Engineer: The target is a MarR-family transcriptional regulator from Desulfobacteraceae: MTRPPKFSTQNPISSPQHQLHIQFQLLQLLAENPCMSQRDLSRKMGVALGRVNYCLTGLKEKGFIKLENFKGSTHHIRYAYILTPSGFEEKLRLTVRFLKRRLKEYEEIKTQIRSLTREVAQTDPTLLKNL

The starting antibody Fv is: VH: QVQLQQSGAELMNPGASVKISCKSTGYTSPNLIMEWVKQRPGHGLEWMGEIMIRYGPTNHNEKFKGKAIFTADASSNTAYMELSSLTSEDSAVYYCARRRYGLLFWANYWGQGTLVTVSA VL: DVLMTQTPLSLPVSLGDQASISCRSSQTLLSATGSNFLEWYLQKPGQSPKLLIYKASNRASGVPDRVSGSGSGTDFTLKISRVEAEDLGVYYCFQYLQWPFTFGGGTKLEIK

Predicted complex (target, then binder):
């Protein structure tokens, strides 16, 4: 099954960040193993099979992946979702984007830890020893 | 540092087959792609195709489909190209080259070339 | 297939001259991500090709700054500001946006 029966027009609030995250996860997994099935991807990502299919179709339409058939073990035709050169470049771009986001979150968490540590120290500094 | 070592020169009769190898040493990647490039005297460089060494999928230039078969041994990081039904048109130097995934996407490493000569 | 047309086919120069090589593709090499998937290679006699420029304008490691690439889309140029003996050989442009990847026909840089 290469496509859902119809495109959803009823996902108007779906976060662009959530969509990019799913695309990033797909590109990451396929860069490591282009031979993962849609079911393998669905299980690994914790994302419904239909959404995996929909997102893969989008990546193919954008030219970031290419679907190739090849002969696997006896009796089976296998599929590979091969990242195109632009697909690898997009994966790198998204990696940098999410790294920047994670670094920002890290600084925010550090600030929160300092604030919590100060509150405990002002109240009962012996409690810091149990952390 | 990556090095690509190709098998030695071959002198072949028309109609025969030849298999040349390209071994990658140094830094290894689970997604190593090996490319093959042909150079006939006076004809410049031609991209023949590529293989994903670990998993086996290939991309071919259609011009060489049926002429060249790409295979690989993932445990040794060695790619192979087999040329069949040799003619004088197949007399050339054949290069392997690799793209570095994860960091870089350009062919930065080339083998030394393998001369295949098909006698008339 | 993407056709890559290089001009000139032969470029005789004197040492110290500026050299300019053109590469034109039959389709845009500008990807959806904004990069041009165009490389330049130099091949000296008896040697394997050596990467000079990637993504149209970025010099590979060890390439002197007198060698530069420019252009976008379908028209690309390689320039050498002051030709030295080590610059002699055959230059190829190469597209790697779409399979099959394709080379230009080559430009031989040689002494007058």
């Amino acid at each position: 099954m290469t496509r859902p029966p119809k495109f959803s027009t009823q996902n108007p609030i779906s976060s662009p960040q959530h969509q990019l995250h799913i695309q990033f996860q797909l590109l990451q997994l396929l860069a490591e193993n282009p031979c993962m099935s849609q079911r393998d991807l669905s299980r690994k990502m914790g994302v419904a099979l239909g959404r995996v299919n929909y997102c893969l179709t989008g990546l193919k339409e954008k030219g970031f992946i290419k679907l190739e058939n090849f002969k696997g073990s006896t009796h089976h035709i296998r599929y590979a979702y091969i990242l195109t050169p632009s697909g690898f470049e997009e994966k790198l771009r998204l990696t940098v984007r999410f790294l920047k986001r994670r670094l920002k979150e890290y600084e925010e968490i550090k600030t929160q830890i300092r604030s919590l540590t100060r509150e405990v120290a002002q109240t009962d500094p012996t409690l810091l020893k149990n952390l | 540092q990556v090095q690509l070592q190709q098998s030695g020169a071959e002198l072949m009769n028309p109609g025969a087959s030849v298999k040349i190898s390209c071994k990658s040493t140094g830094y290894t990647s689970p997604n190593l792609i090996m490319e093959w490039v042909k150079q006939r005297p006076g004809h410049g460089l031609e991209w023949m195709g590529e293989i994903m060494i670990r998993y086996g999928p290939t991309n071919h230039n259609e011009k060489f489909k049926g002429k060249a078969i790409f295979t690989a041994d993932a445990s040794s990081n060695t790619a192979y190209m087999e040329l069949s039904s040799l003619t004088s048109e197949d007399s050339a130097v054949y290069y392997c080259a690799r793209r570095r995934y994860g960091l870089l996407f350009w062919a930065n490493y080339w083998g030394q070339g393998t001369l295949v000569t098909v006698s008339a | 297939d993407v056709l890559m047309t290089q001009t000139p086919l032969s470029l005789p120069v004197s040492l110290g001259d500026q050299a300019s090589i053109s590469c034109r593709s039959s389709q845009t090499l500008l990807s959806a991500t904004g990069s041009n998937f165009l490389e330049w290679y130099l091949q000296k006699p008896g040697q394997s090709p050596k990467l000079l420029i990637y993504k149209a304008s970025n010099r590979a490691s060890g390439v002197p700054d007198r060698v530069s690439g420019s252009g976008s889309g379908t028209d690309f140029t390689l320039k050498i500001s002051r030709v030295e003996a080590e610059d002699l050989g055959v230059y190829y442009c190469f597209q790697y946006l779409q399979w099959p990847f394709t080379f230009g026909g080559g430009t031989k840089l040689e002494i007058k």

Where do they meet?

Analyst: At a target surface spanning A31 to C35, K62 to F70 and A80 to L92. Each chain is numbered sequentially. All structures and binding effects here are computed, not measured.

Engineer: Is heavy-chain Y101S with light-chain S35N a downgrade? Y101 rests on target F88, and S35 hydrogen-bonds to target E89.

Analyst: No, a predicted lateral move, so the start stays the running best. Serine loses F88, while asparagine keeps the E89 bond. That ring contact may be dispensable here.

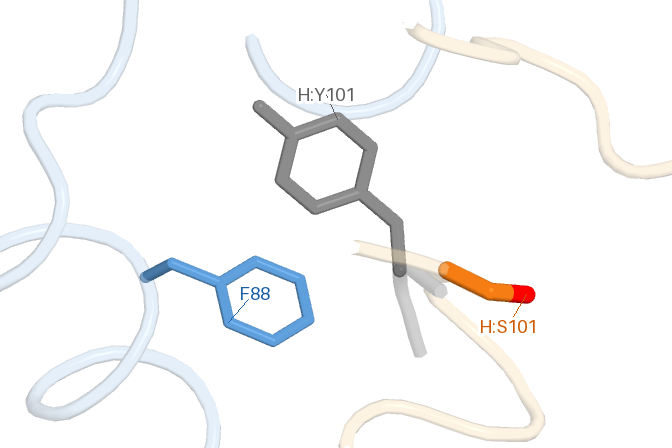
Heavy-chain Y101S near F88, with the old side chain gray, the new one orange and target residues blue. Throughout, dashed lines are the polar contacts of just the one model drawn; the discussion ignores those that don't recur across predictions.

Engineer: What is the expected effect of light-chain F37E/K55N/L97K? F37 lies against target P85, S86 and E89, K55 salt-bridges E89, and L97 grazes P85 and S86.

Analyst: Sharply diminished binding, with no reliable placement of the antibody. Removing a ring and a positive charge while adding an acid near E89 plausibly spoils the fit.

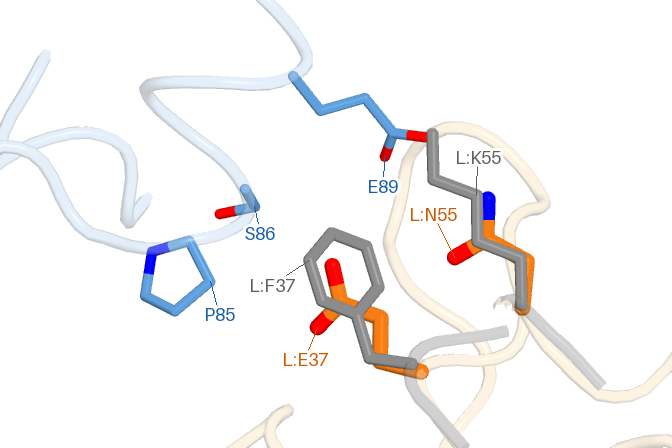
Light-chain F37E/K55N, laid onto the earlier pose, with target P85, S86 and E89.

Engineer: What happens with heavy-chain Y55L and light-chain S35N/F37E? Y55 covers target N33, P34 and C35, while the other two meet E89.

Analyst: Predicted binding falls steeply, again without a dependable pose. F37E is common to both drops, making it the suspect, though Y55L may contribute.

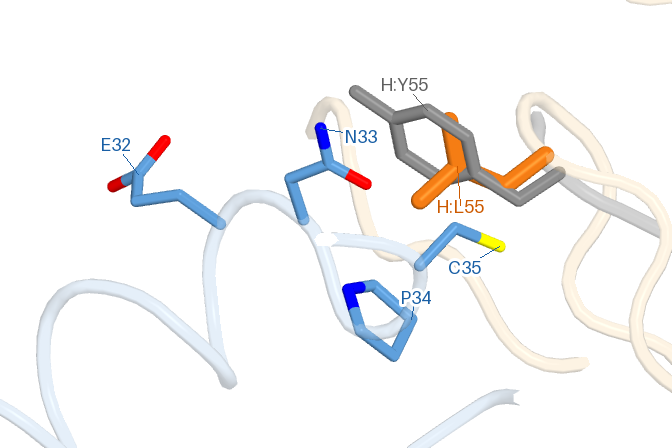
Heavy-chain Y55L with target E32, N33, P34 and C35.

Engineer: Is heavy-chain P57I with light-chain Y96L/W99Y a downgrade? P57 touches target A80, Y96 skims P85, and W99 spans K66, I82, T84 and P85.

Analyst: No, a large predicted upgrade, and the new running best. Isoleucine reaches F70 and I82 as well as A80, leucine settles against P85, and tyrosine retains K66. Better hydrophobic packing may explain it, but no substitution can be credited alone.

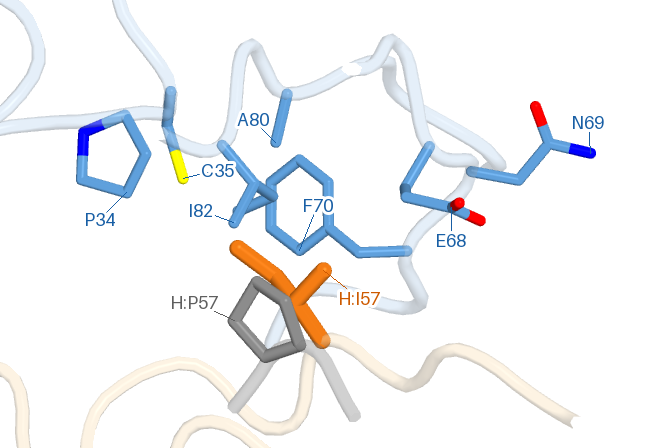
Heavy-chain P57I among target residues including F70, A80 and I82.

Engineer: What should I expect from heavy-chain N59S/Y101F? N59 hydrogen-bonds to target K66 and touches E68, and Y101 now meets P85 and F88.

Analyst: Enhanced binding in the prediction, so this becomes the running best. Serine hydrogen-bonds to both K66 and E68, and phenylalanine keeps F88. A small hydroxyl that both donates and accepts seems suited to these opposite charges.

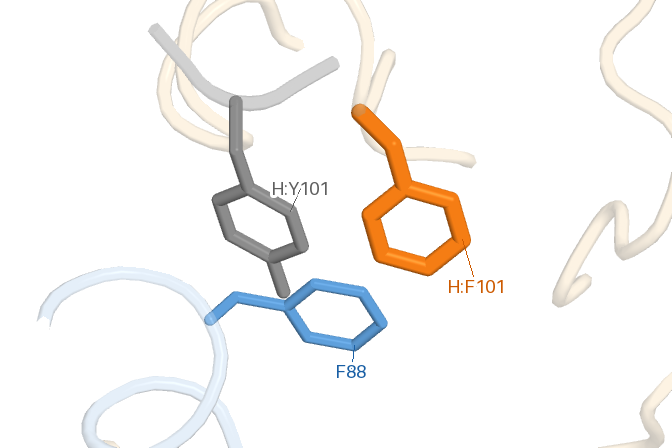
Heavy-chain Y101F near target F88, with the old binder laid onto the new pose.

Engineer: What happens with heavy-chain N31M and light-chain T33W? N31 hydrogen-bonds to the target backbone at A31 and E32. T33 touches F64, E89 and E90, hydrogen-bonding to E89.

Analyst: Binding likely goes far down. Methionine contacts A31 and F88 but gives up the backbone bonds. Tryptophan trades E89 for a bond to E90 and reaches R93. The added bulk apparently cannot replace those polar anchors.

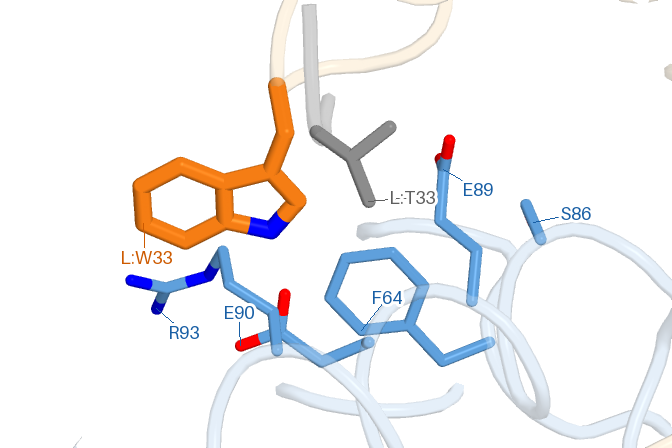
Light-chain T33W with target F64, S86, E89, E90 and R93.

Engineer: Is light-chain F37A/F101V a downgrade? Both rings lie against target P85, and F37 also covers S86 and E89.

Analyst: Yes, a predicted downgrade. Neither smaller residue keeps steady contact. Aromatic faces stack well on proline, so uncovering P85 probably costs packing.

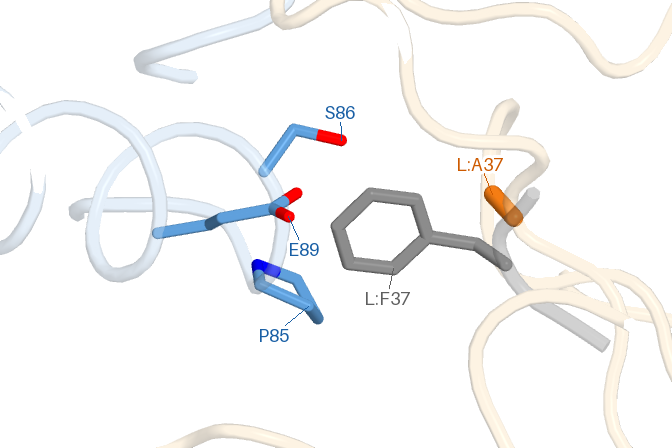
Light-chain F37A with target P85, S86 and E89.

Engineer: What is the expected effect of heavy-chain S59R with light-chain Y99F? S59 bonds to target K66 and E68, and Y99 touches K66 and T84.

Analyst: Greatly diminished binding. Arginine loses the hydrogen bonds and brings positive charge near K66, which phenylalanine only brushes. Heavy-chain I57 also leaves A80, so crowding may compound repulsion.

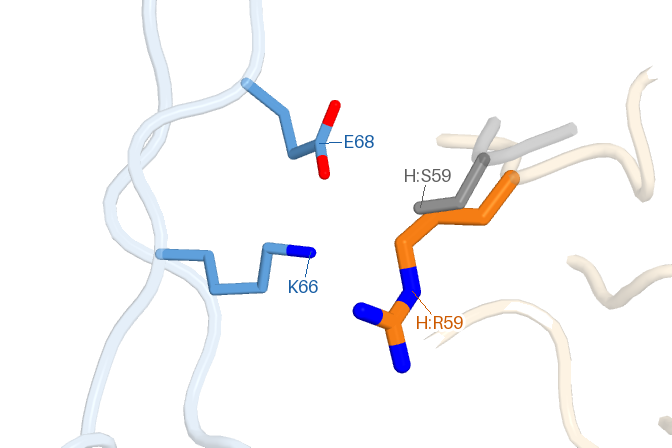
Heavy-chain S59R with target K66 and E68.

Engineer: What happens with heavy-chain M34I/S59N? M34 has no stable target contact, while S59 links K66 and E68.

Analyst: Binding likely goes down. Asparagine bonds to K66 but not E68, which supports serine at this position. Isoleucine makes no steady contact either, though it could act indirectly.

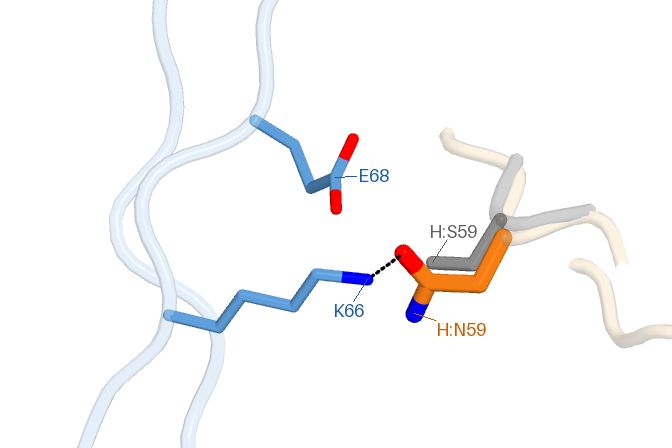
Heavy-chain S59N with target K66 and E68.

Engineer: Is light-chain F37Y/L96F/F101Y a downgrade? All three original residues meet target P85.

Analyst: Yes, by the prediction. Y37 adds a hydrogen bond to E89 and F96 keeps P85, but Y101 hardly reaches it. Heavy-chain contacts with E32, N33 and P34 also thin out, suggesting that extra bulk shifts the antibody.

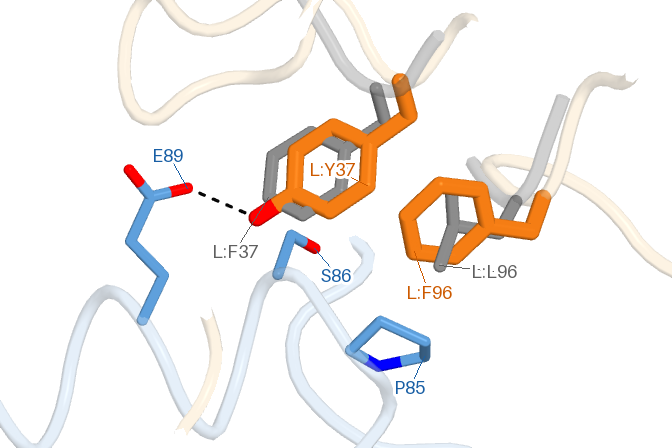
Light-chain F37Y/L96F with target P85, S86 and E89.

Engineer: What should I expect from heavy-chain L104S with light-chain Y99F? L104 touches target L92, and Y99 touches K66 and T84.

Analyst: Essentially no predicted effect, so the running best stands. Serine lets go of L92, but heavy-chain L103 takes over, and phenylalanine keeps K66. The tyrosine hydroxyl seems optional, implicating S59R in the earlier drop with Y99F.

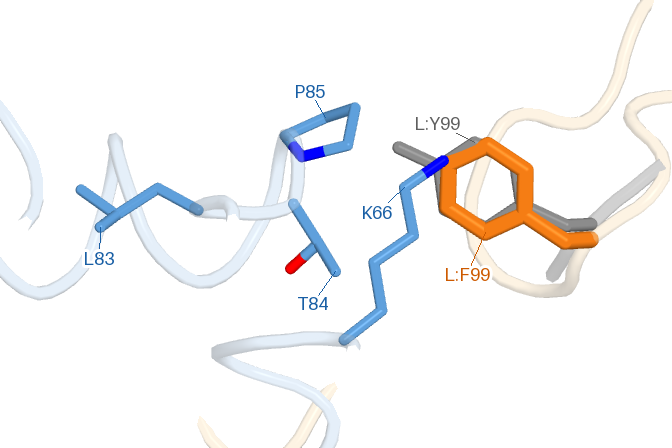
Light-chain Y99F with target K66, L83, T84 and P85.

Engineer: What happens with heavy-chain F101Y and light-chain F101P? The heavy-chain ring meets target F88, the light-chain ring P85.

Analyst: Binding likely stays put, and neither is carried forward. Tyrosine hydrogen-bonds to the backbone of L30 and L83 and contacts A31, P34, I82, L83 and F88, while proline loses P85. Gain and loss may cancel, or both may matter little.

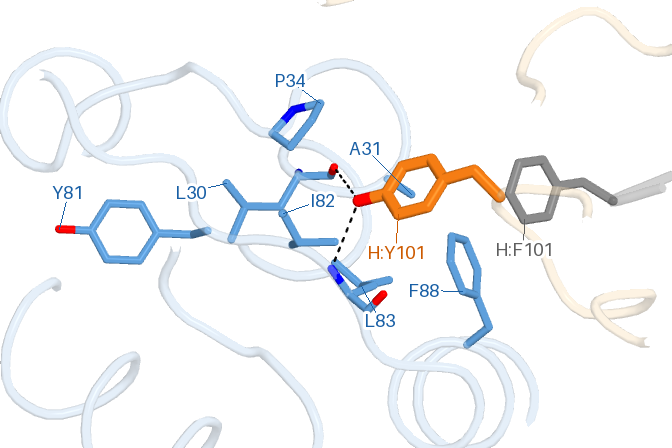
Heavy-chain F101Y among target residues including L30, L83 and F88, with the old binder laid onto the new pose.

Engineer: Is heavy-chain F105Y with light-chain S35D/F37G a downgrade? F105 has no lasting target contact, S35 bonds to E89, and F37 covers P85, S86 and E89.

Analyst: Yes, a predicted downgrade. Tyrosine only grazes E89, aspartate puts a like charge beside it, and glycine makes no steady contact. Light-chain T33 loses its E89 bond too. Repulsion and lost packing probably both contribute.

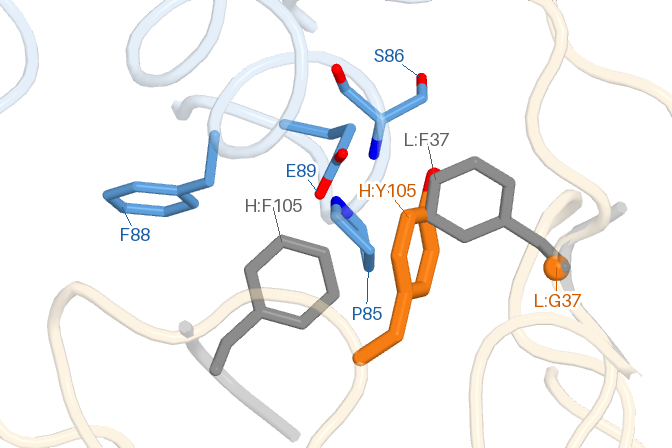
Light-chain F37G and heavy-chain F105Y with target P85, S86, F88 and E89.

Engineer: What is the expected effect of heavy-chain S59R/F101V with light-chain T33K? S59 bonds to target K66 and E68, F101 meets F88, and T33 bonds to E89 beside F64 and E90.

Analyst: Much weaker binding. Valine keeps F88, arginine salt-bridges E68, and lysine salt-bridges E90. But the bonds to K66 and E89 disappear, and lysine sits near positive R93. Long cations seem ill suited to these mixed-charge patches.

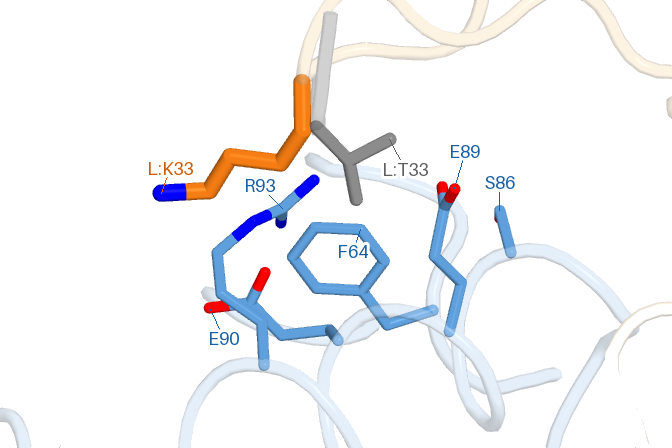
Light-chain T33K with target F64, S86, E89, E90 and R93.

Engineer: Which design is best overall?

Analyst: The one carrying heavy-chain P57I/N59S/Y101F and light-chain Y96L/W99Y. It is predicted to bind far better than the start, with moderate confidence in its interface: VH: QVQLQQSGAELMNPGASVKISCKSTGYTSPNLIMEWVKQRPGHGLEWMGEIMIRYGITSHNEKFKGKAIFTADASSNTAYMELSSLTSEDSAVYYCARRRFGLLFWANYWGQGTLVTVSA VL: DVLMTQTPLSLPVSLGDQASISCRSSQTLLSATGSNFLEWYLQKPGQSPKLLIYKASNRASGVPDRVSGSGSGTDFTLKISRVEAEDLGVYYCFQLLQYPFTFGGGTKLEIK

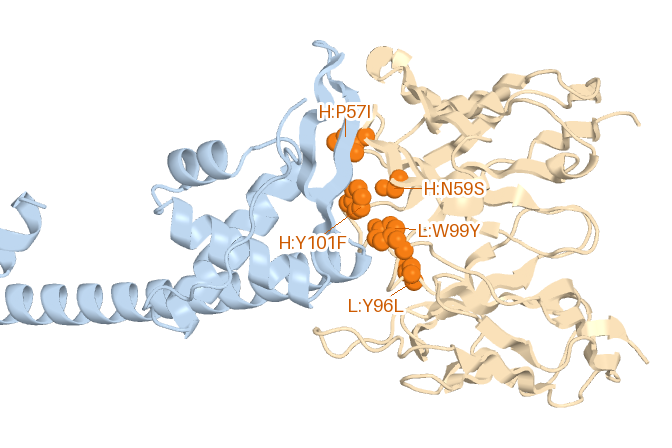
The final complex, target pale blue and binder pale orange, with side chains that differ from the start as orange spheres.

Engineer: So what does this target want from a binder?

Analyst: The predictions favor hydrophobic packing bordered by compact hydrogen-bonding residues, though every variant combines substitutions, so individual roles are inferred.

On the heavy chain, they favor isoleucine at 57 against target F70, A80 and I82, serine at 59 between K66 and E68, asparagine at 31 for the target backbone, and tyrosine at 55 over N33 to C35. Heavy-chain 101 and 104 appear more forgiving.

On the light chain, they favor phenylalanine at 37 and leucine at 96 against target P85, and tyrosine or phenylalanine at 99 beside K66. Target E89 is best met by threonine at 33, serine or asparagine at 35, and lysine at 55.

They disfavor acids near E89, long side chains at light-chain 33 or heavy-chain 59, and replacing light-chain F37. An added salt bridge or hydrogen bond does not ensure a predicted gain when existing contacts give way.